The target is a ubiquitin-like domain-containing protein from flowering plants (Mesangiospermae), and the sequence shown may be one domain of it. Its binding site is mostly loops, bordered by strand and helix residues. The binder is an antibody Fv.

Target sequence: MIEVVLNDRLGKKVRVKCNEDDTIGDLKKLVAAQTGTRADKIRIQKWYTIYKDHITLKDYEIHDGMGLELYYN

Starting heavy and light variable domains: VH: QVQLVQSGAEVKKPGASVKVSCKAFGYTFTKSPIHWVRQAPGQGLEWVGWIYTENGKTNYAQKFQGRVTMTRDTSISTAYMELSRLRSDDTAVYYCARHYNVNFRLDIWGQGTMVTVSS VL: DIQMTQSPSSVSASVGDRVTIACRASESVYADLNWYQQRPGKAPQLLIYAARTLQSGVPSRFSGSGSGTDFTLTINSLQPEDFATYYCQQTDSQSLTFGGGTKLEIK

Predicted structure:
Amino acid sequence: MIEVVLNDRLGKKVRVKCNEDDTIGDLKKLVAAQTGTRADKIRIQKWYTIYKDHITLKDYEIHDGMGLELYYN
Amino acid sequence: QVQLVQSGAEVKKPGASVKVSCKAFGYTFTKSPIHWVRQAPGQGLEWVGWIYTENGKTNYAQKFQGRVTMTRDTSISTAYMELSRLRSDDTAVYYCARHYNVNFRLDIWGQGTMVTVSS
Amino acid sequence: DIQMTQSPSSVSASVGDRVTIACRASESVYADLNWYQQRPGKAPQLLIYAARTLQSGVPSRFSGSGSGTDFTLTINSLQPEDFATYYCQQTDSQSLTFGGGTKLEIK
């Protein structure tokens, strides 16, 4: 169980508790539920990496407390 | 073994340009950005910028915008940093460092290249 | 750009001492903070990443803590090889910034 912090372009922070074994797609569903948006309208990235839906947080080595960038398509 | 090997020391006059190379060994060059960090004598570390080696995308520190160009040649696993319109306060050791892409850490550093700018 | 402020700028200590070095960010960097050690005449070496995770091969006497804006590096029971300069670095923004460094000198 880890917590990640997603920042949108307006500076709003979304804190999400998730499992390292979750996929990025699963994380998007958690974010969507918490924000009232659609998971398929969410892009999660950091720097040069746009995180792909099918890969786990563990495989990306996303760490507890990591700040991520949240975009709505 | 994973390492970054940089080109040798350079002595330049004010107004000239310098191009420093950084050759990667022991890992897939295109999977990790290369950062450039400089250190003036007796001073701290100053980030210059990075290049994403797969596609050539760059991000430069505002201070160096317009004077620095970072490129790479993927066929020889080599990154380059060129700094133009040199002045005496550009005298520094210039390091390249690998950005390990998942935790955003600079885990492998080159040995450094001393660039001296003097008249 | 996110400004990183280290304190103190230098510290004198003896072998066996416990030393704490502080790093403050001008805005939250979450847990996206690294520490580097630089021995004289050498390239920097990664010590700690993700605020508190030791890089492979780093002795357990080193530890990192903090999140948001306030971070510390602690060295327990200093050894002769620990006399070096230490830098924090935020990795939250694509425009990386380093702290000004803390020089740890032998008393």
């Amino acid at each position: 169980m880890i917590e990640v912090v997603l920042n949108d372009r307006l500076g709003k922070k979304v804190r999400v508790k998730c499992n390292e074994d979750d996929t990025i797609g699963d994380l998007k569903k958690l974010v969507a539920a918490q924000t009232g948006t659609r998971a398929d309208k969410i892009r999660i990235q950091k720097w040069y990496t746009i995180y792909k839906d099918h890969i786990t947080l563990k495989d990306y080595e996303i760490h507890d407390g990591m700040g991520l960038e949240l975009y709505y398509n | 073994q994973v390492q970054l090997v940089q080109s040798g020391a350079e002595v330049k006059k004010p107004g000239a340009s310098v191009k420093v190379s950084c050759k990667a060994f022991g890992y897939t060059f295109t999977k990790s950005p290369i950062h450039w960090v400089r250190q003036a004598p007796g001073q701290g570390l100053e980030w210059v910028g990075w290049i994403y080696t797969e596609n050539g995308k760059t991000n430069y520190a505002q201070k160096f915008q317009g004077r620095v160009t970072m490129t790479r040649d993927t066929s020889i696993s080599t990154a380059y940093m060129e700094l133009s319109r040199l002045r005496s306060d550009d005298t520094a050791v210039y390091y390249c460092a690998r950005h390990y892409n998942v935790n955003f850490r600079l885990d492998i550093w080159g040995q450094g290249t001393m660039v001296t700018v003097s008249s | 750009d996110i400004q990183m402020t280290q304190s103190p700028s230098s510290v004198s200590a003896s072998v066996g001492d416990r030393v704490t070095i502080a790093c403050r960010a001008s805005e939250s960097v979450y847990a996206d903070l690294n520490w580097y050690q630089q021995r004289p005449g050498k390239a920097p070496q990664l010590l700690i990443y993700a605020a508190r995770t030791l890089q492979s091969g780093v002795p357990s006497r080193f530890s990192g803590s903090g999140s948001g804006t306030d971070f510390t590096l602690t060295i327990n029971s200093l050894q002769p090889e620990d006399f070096a300069t230490y830098y924090c670095q935020q990795t939250d923004s694509q425009s990386l910034t380093f702290g000004g460094g803390t020089k740890l000198e032998i008393k």

The site takes in the target's loop residues Lys46 to Thr49 and Tyr51, most of the stretch from Asp59 to Gly67, and the strand residues Val5, Asn7 and Lys13. Numbering runs sequentially along each chain rather than following an antibody scheme, and binder residues are marked heavy or light. All complexes are modelled, and the binding outcomes are predicted from them rather than measured.

## Round 1: light Gln94

With light p.Gln94Tyr, binding is expected to decrease relative to the parent, meaning the best design so far (here the starting one). The glutamine rests against target Trp47, whereas the tyrosine variant cannot be placed reliably on the target. A rigid ring may fit poorly where a flexible chain lies beside the tryptophan. The parent stays.

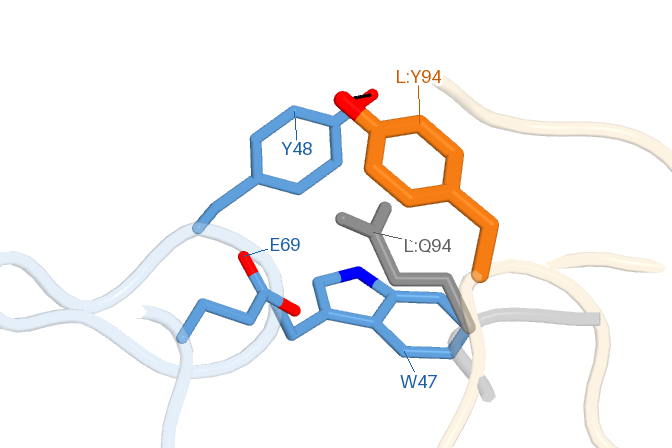
Light p.Gln94Tyr, with the old side chain in gray, the new one in orange and target Trp47, Tyr48 and Glu69 in blue. In every panel, a dashed line is a polar contact in that particular model; the discussion ignores those that don't recur across predictions.

## Round 2: light Gln94

With light p.Gln94Arg installed, the Fv is predicted to be a roughly equivalent binder. Arginine lies against target Trp47 as glutamine does, which suggests that a long, flexible chain suits this spot. Heavy Trp50 also reaches target Trp47, and the backbones of light Thr91 and Ser93 gain hydrogen bonds to target Lys46 and Trp47, respectively. These additions bring no clear benefit, so glutamine is retained.

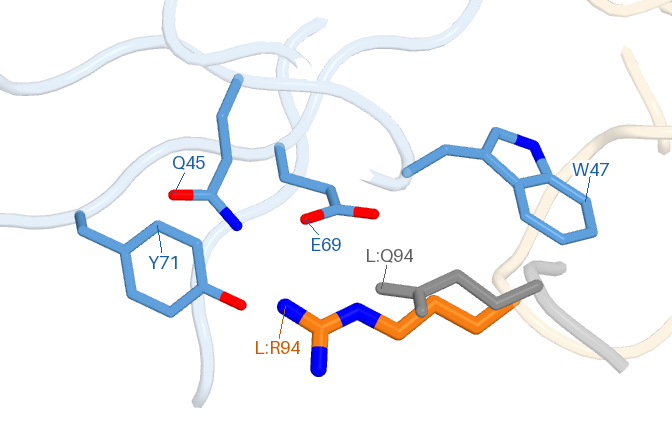
Light p.Gln94Arg with target Gln45, Trp47, Glu69 and Tyr71.

## Round 3: light Asp32, Thr91 and Gln94

When light p.Asp32Ser, p.Thr91Leu and p.Gln94Trp go in together, predicted affinity falls. In the parent, light Asp32 forms a salt bridge with target Lys46, hydrogen-bonds to target His63 and the Gly67 backbone, and touches target Met66. Light Thr91 and Gln94 both engage target Trp47. The variant has no dependable binding mode. Losing the aspartate is a plausible cause, but the three effects cannot be separated, and none of the substitutions is kept.

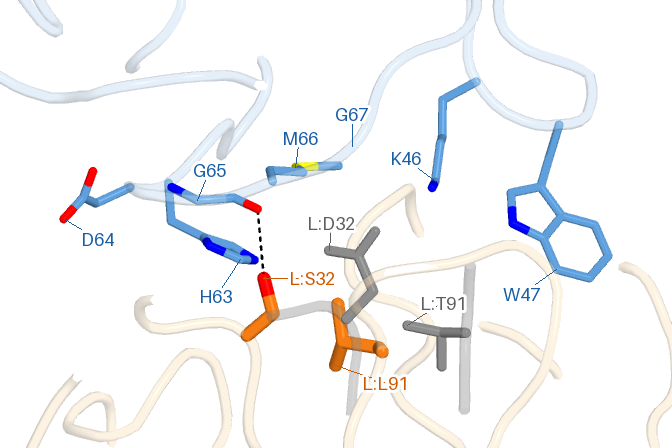
Light p.Asp32Ser and p.Thr91Leu with target Lys46, Trp47 and His63 to Gly67.

## Round 4: light Asp32

The predicted effect of light p.Asp32Pro is to weaken binding. Proline has no charge to pair with target Lys46 and no side-chain group to replace the aspartate's hydrogen bonds, and its ring may distort CDR-L1. The variant's placement is uncertain, so these reasons are inferred from the parent, which stays.

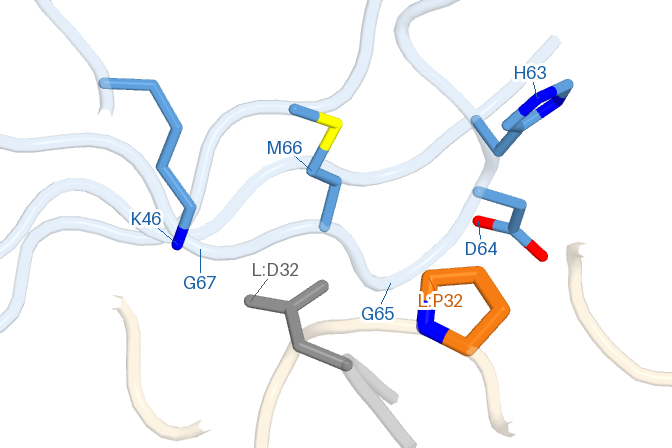
Light p.Asp32Pro with target Lys46 and His63 to Gly67.

## Round 5: heavy Val102

Once heavy p.Val102Leu is introduced, binding is expected to increase relative to the parent. At this CDR-H3 position, valine touches target Tyr60 and Glu61, while leucine touches only Glu61. The longer side chain may sit more comfortably, but the contacts do not explain the gain. The leucine variant becomes the parent.

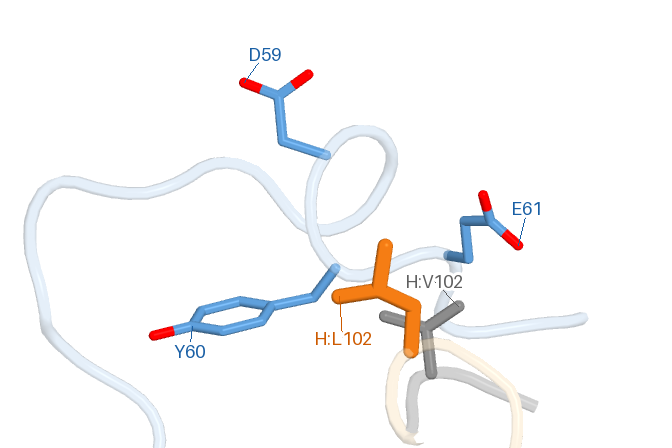
Heavy p.Val102Leu with target Asp59, Tyr60 and Glu61.

## Round 6: heavy Tyr100, light Asp32 and Leu96

Carrying heavy p.Tyr100Asn with light p.Asp32Ile and p.Leu96Met, the Fv is predicted to be a far inferior binder. In the parent, heavy Tyr100 hydrogen-bonds to target Glu61, light Asp32 pairs with target Lys46, and light Leu96 leans on target Trp47. No trustworthy complex emerges for the variant. Isoleucine would probably leave the aspartate's polar partners unsatisfied, though the other substitutions may share the blame. All are dropped.

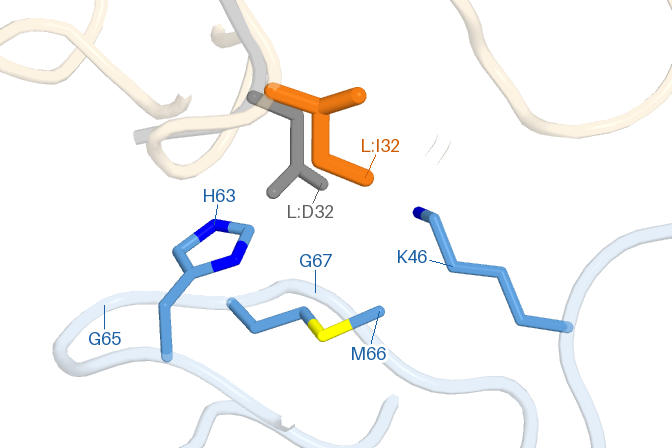
Light p.Asp32Ile, laid onto the parent's pose, with target Lys46, His63, Gly65, Met66 and Gly67.

## Round 7: heavy Tyr52

When heavy p.Tyr52Leu goes into CDR-H2, predicted affinity holds. Both side chains meet target Tyr48, so an aromatic ring seems unnecessary here. Heavy His99 gains a hydrogen bond to that tyrosine, while heavy His35, Asn101 and Leu102 lose contact with target Trp47, Tyr48 and Glu61, respectively. The parent is unchanged.

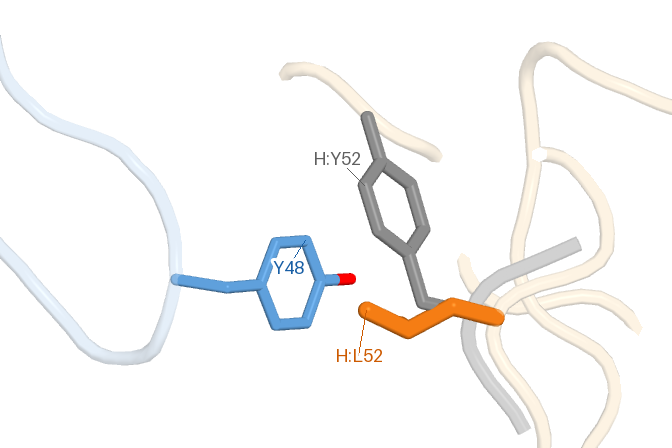
Heavy p.Tyr52Leu with target Tyr48.

## Round 8: heavy Phe104

Heavy p.Phe104Leu is predicted to weaken binding. The phenylalanine in CDR-H3 nestles against target Lys46, Trp47 and Met66, spanning both main stretches of the site. With leucine, the model settles on no convincing arrangement. Leucine is also hydrophobic, so the ring's size and flat face probably matter. Phenylalanine stays.

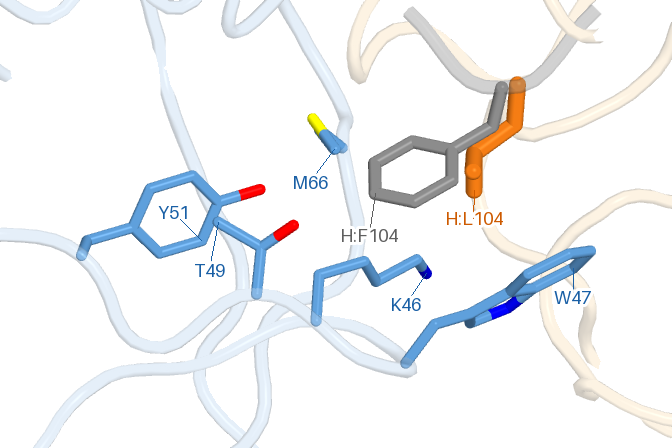
Heavy p.Phe104Leu with target Lys46, Trp47, Thr49, Tyr51 and Met66.

## Round 9: light Asp92

With light p.Asp92Leu, binding is expected to increase over the parent. This CDR-L3 position gives up a salt bridge to target Lys46, but now packs against target Gly67 and makes a backbone hydrogen bond to target Trp47. The lysine still has light Asp32 as a partner, which may make this charge dispensable.

Around target Tyr48, heavy Trp50 and Lys57 take over from heavy Pro33 and Asn101, and heavy Leu102 gains contact with target Tyr60. The substitution is carried forward.

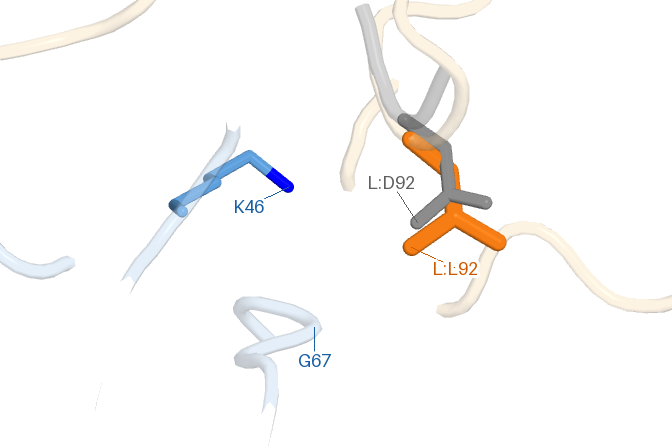
Light p.Asp92Leu with target Lys46 and Gly67.

## Round 10: light Leu92

With light p.Leu92Val in place, the Fv is predicted to be an inferior binder. Valine only grazes target Lys46 and Trp47, without leucine's backbone hydrogen bond or its contact with target Gly67. Heavy Leu102 also loses touch with target Tyr60. Hydrophobicity alone appears insufficient, and the shorter, beta-branched chain may lack the reach. Leucine is retained.

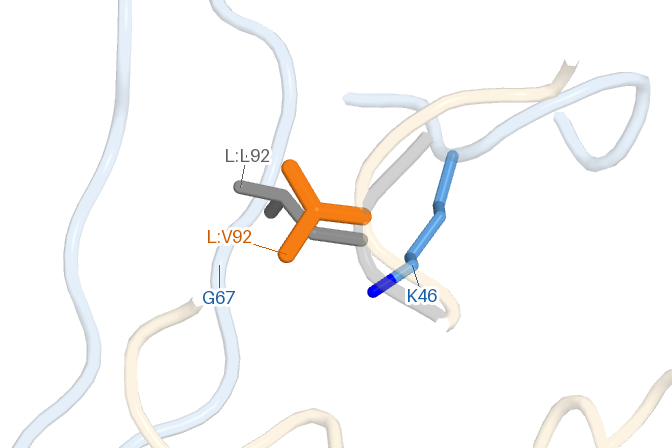
Light p.Leu92Val with target Lys46 and Gly67.

## Round 11: heavy Leu102

When heavy p.Leu102Tyr is put in, predicted affinity rises. Leucine contacts target Tyr60 and Glu61, whereas tyrosine lies against target Tyr60 and Thr49. The larger side chain thus links two parts of the site, which may outweigh the loss of the hydrogen bond between heavy Tyr100 and target Glu61. This variant is the new parent.

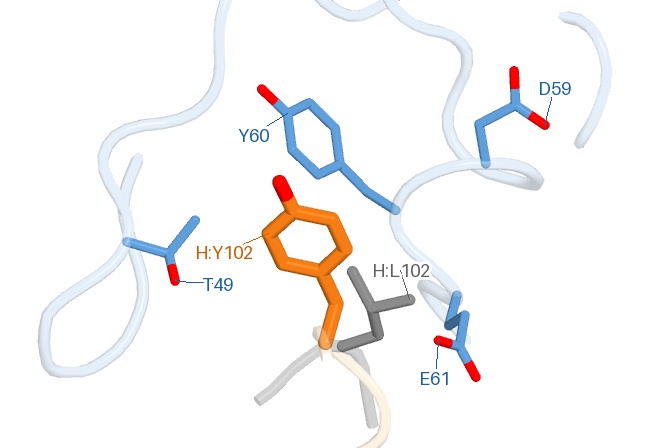
Heavy p.Leu102Tyr with target Thr49, Asp59, Tyr60 and Glu61.

## Round 12: light Ala31

The computed effect of light p.Ala31Thr is to weaken binding greatly. Alanine sits against target Gly65, and their backbones share a hydrogen bond. Threonine keeps both interactions and adds hydrogen bonds to target His63 and the backbone of target Asp64 and Gly65, so the contacts do not account for the loss. Crowding, or the cost of burying polar groups, might be responsible. Alanine stays.

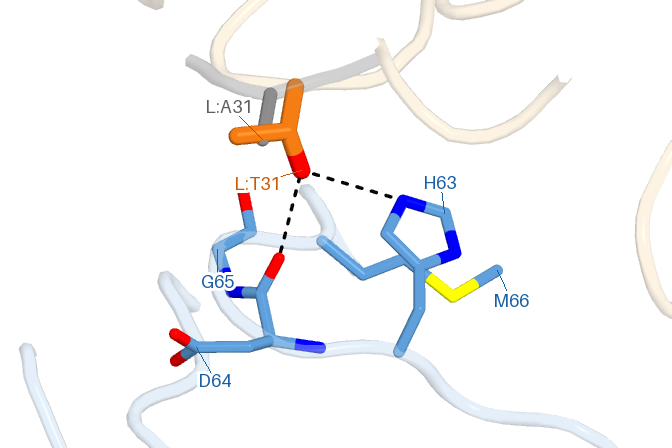
Light p.Ala31Thr with target His63, Asp64, Gly65 and Met66.

## Round 13: heavy Tyr52

Once heavy p.Tyr52Leu is made in the current parent, binding is expected to stay level. The tyrosine has no persistent target contact in this background, while leucine reaches target Tyr48. Heavy His35 gains a hydrogen bond to target Tyr48, and light Thr91 engages target Trp47 as heavy His99 lets go of it. As in round 7, contacts shift without a clear benefit, and tyrosine is kept.

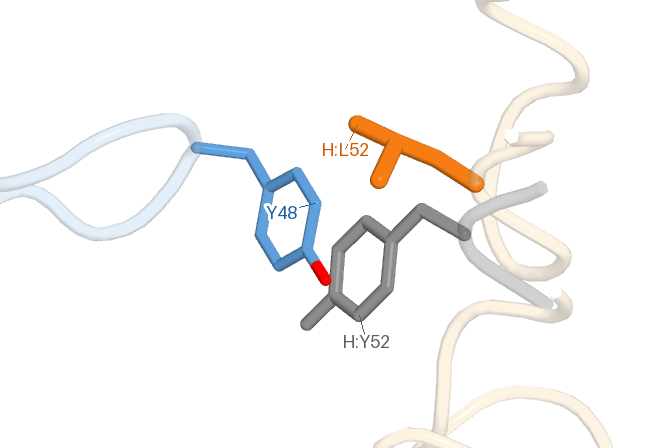
Heavy p.Tyr52Leu with target Tyr48.

## Round 14: heavy His99

With heavy p.His99Leu installed, the Fv is predicted to bind about equally well. Either side chain rests on target Trp47, suggesting that this position mainly supplies bulk. Heavy Tyr100 regains its hydrogen bond to target Glu61 and light Thr91 meets target Trp47, but heavy Tyr102 loses target Thr49. The parent stands.

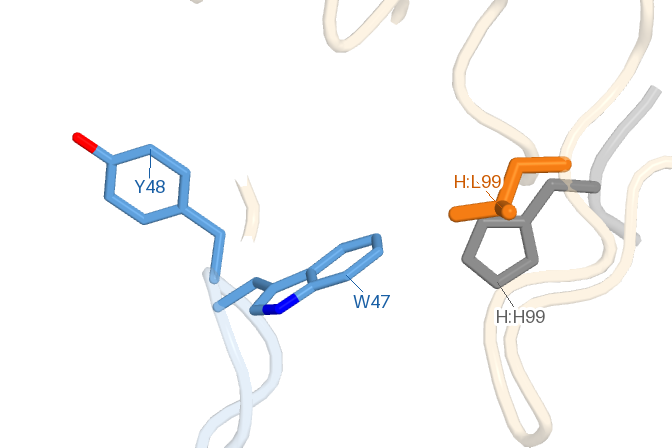
Heavy p.His99Leu with target Trp47 and Tyr48.

## Round 15: heavy Phe104, light Tyr30 and Arg52

When heavy p.Phe104Thr is combined with light p.Tyr30Phe and p.Arg52Asn, predicted affinity falls sharply. Heavy Thr104 still touches target Trp47 but no longer reaches Lys46 or Met66. Light Phe30 stays on the target's strands, trading Gly67 for Lys13, and lacks the tyrosine's hydrogen bond to target Asn7. Light Asn52 forfeits the salt bridge to target Asp64.

Light Leu92 also loses its backbone hydrogen bond, and new contacts from heavy Trp50 and Tyr100 apparently do not compensate. No single substitution can be blamed, and none is kept.

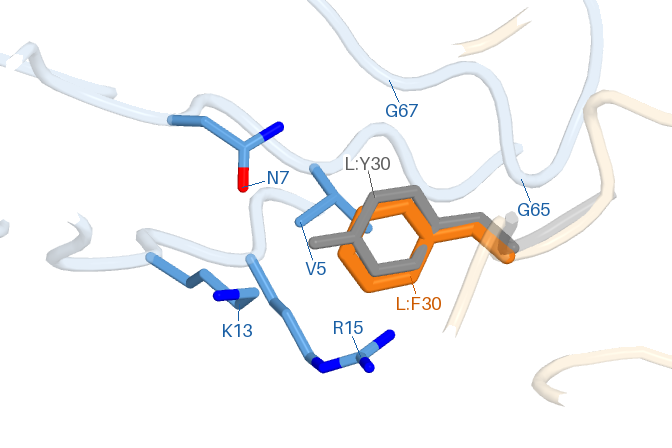
Light p.Tyr30Phe with target Val5, Asn7, Lys13 and Gly67.

## Round 16: heavy Tyr102

Heavy p.Tyr102Phe is predicted to weaken binding. Both rings lie against target Thr49 and Tyr60, although heavy Trp50 loses contact with target Tyr48 in the variant. The hydroxyl seems to matter, perhaps by suiting the polar surroundings, but the local contacts do not show why. Tyrosine remains.

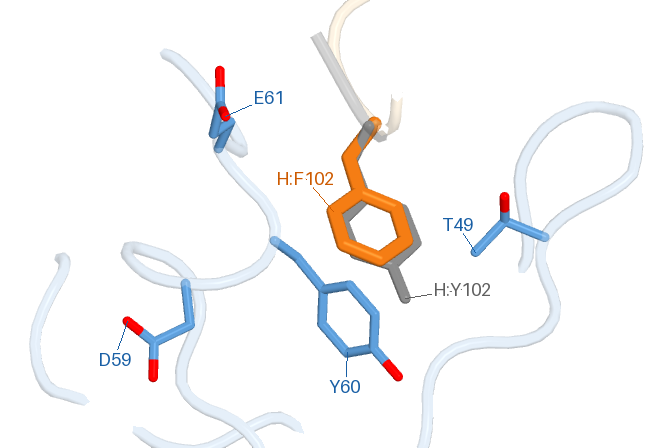
Heavy p.Tyr102Phe with target Thr49, Asp59, Tyr60 and Glu61.

## Round 17: heavy Pro33 and Phe104, light Tyr30

With heavy p.Pro33Leu, heavy p.Phe104Tyr and light p.Tyr30Thr together, binding is expected to increase relative to the parent. Heavy Leu33 reaches target Tyr48, where the proline has no lasting contact. Heavy Tyr104 preserves the aromatic packing against target Lys46, Trp47 and Met66. Light Thr30 gives up target Asn7 but stays against Val5 and Gly67, and it hydrogen-bonds to the target backbone at Gly65 and Gly67.

The backbone of light Thr91 also gains a hydrogen bond to target Trp47. The credit belongs to the substitutions as a set, and all three are kept.

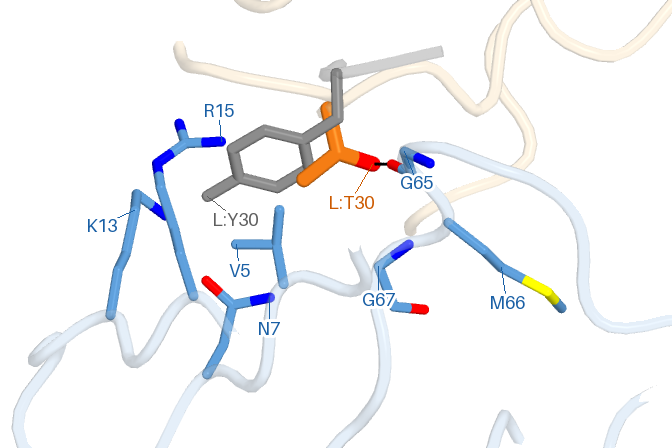
Light p.Tyr30Thr with target Val5, Asn7, Lys13, Gly65 and Gly67.

## The resulting design

The round 17 variant is the best overall and is predicted to bind far better than the start. Relative to the start, it carries heavy p.Pro33Leu, p.Val102Tyr and p.Phe104Tyr, with light p.Tyr30Thr and p.Asp92Leu.

Final sequences: VH: QVQLVQSGAEVKKPGASVKVSCKAFGYTFTKSLIHWVRQAPGQGLEWVGWIYTENGKTNYAQKFQGRVTMTRDTSISTAYMELSRLRSDDTAVYYCARHYNYNYRLDIWGQGTMVTVSS VL: DIQMTQSPSSVSASVGDRVTIACRASESVTADLNWYQQRPGKAPQLLIYAARTLQSGVPSRFSGSGSGTDFTLTINSLQPEDFATYYCQQTLSQSLTFGGGTKLEIK

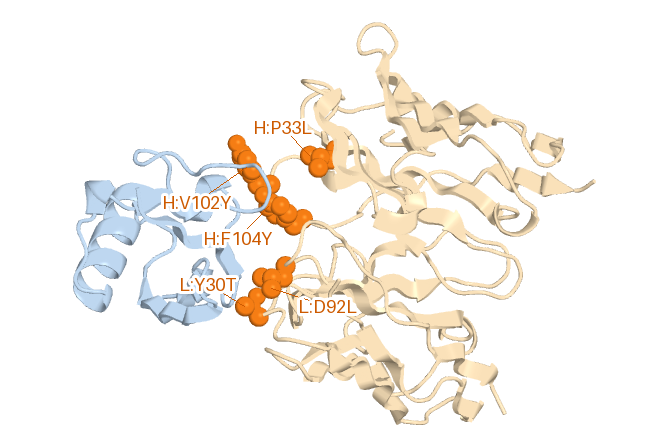
The whole final complex, with the target in pale blue, the binder in pale orange and side chains that differ from the start as orange spheres.

## What the target wants from a binder

The predictions favor a binder that surrounds target Trp47 and Tyr48 and pairs with the target backbone around Gly65 and Gly67. They prefer an aromatic ring at heavy 104 across target Lys46, Trp47 and Met66, tyrosine at heavy 102 against target Thr49 and Tyr60, and leucine at light 92 reaching target Gly67. On the polar side, they favor aspartate at light 32 for target Lys46, next to a small alanine at light 31. Heavy Leu33, light Thr30 and the salt bridge from light Arg52 to target Asp64 belong to the best design, though none is tested alone.

Leucine is tolerated at heavy 52 and 99, as is arginine at light 94. The predictions argue against shrinking heavy 104, removing the hydroxyl at heavy 102, replacing light Asp32, or placing threonine at light 31, valine at light 92 or an aromatic ring at light 94.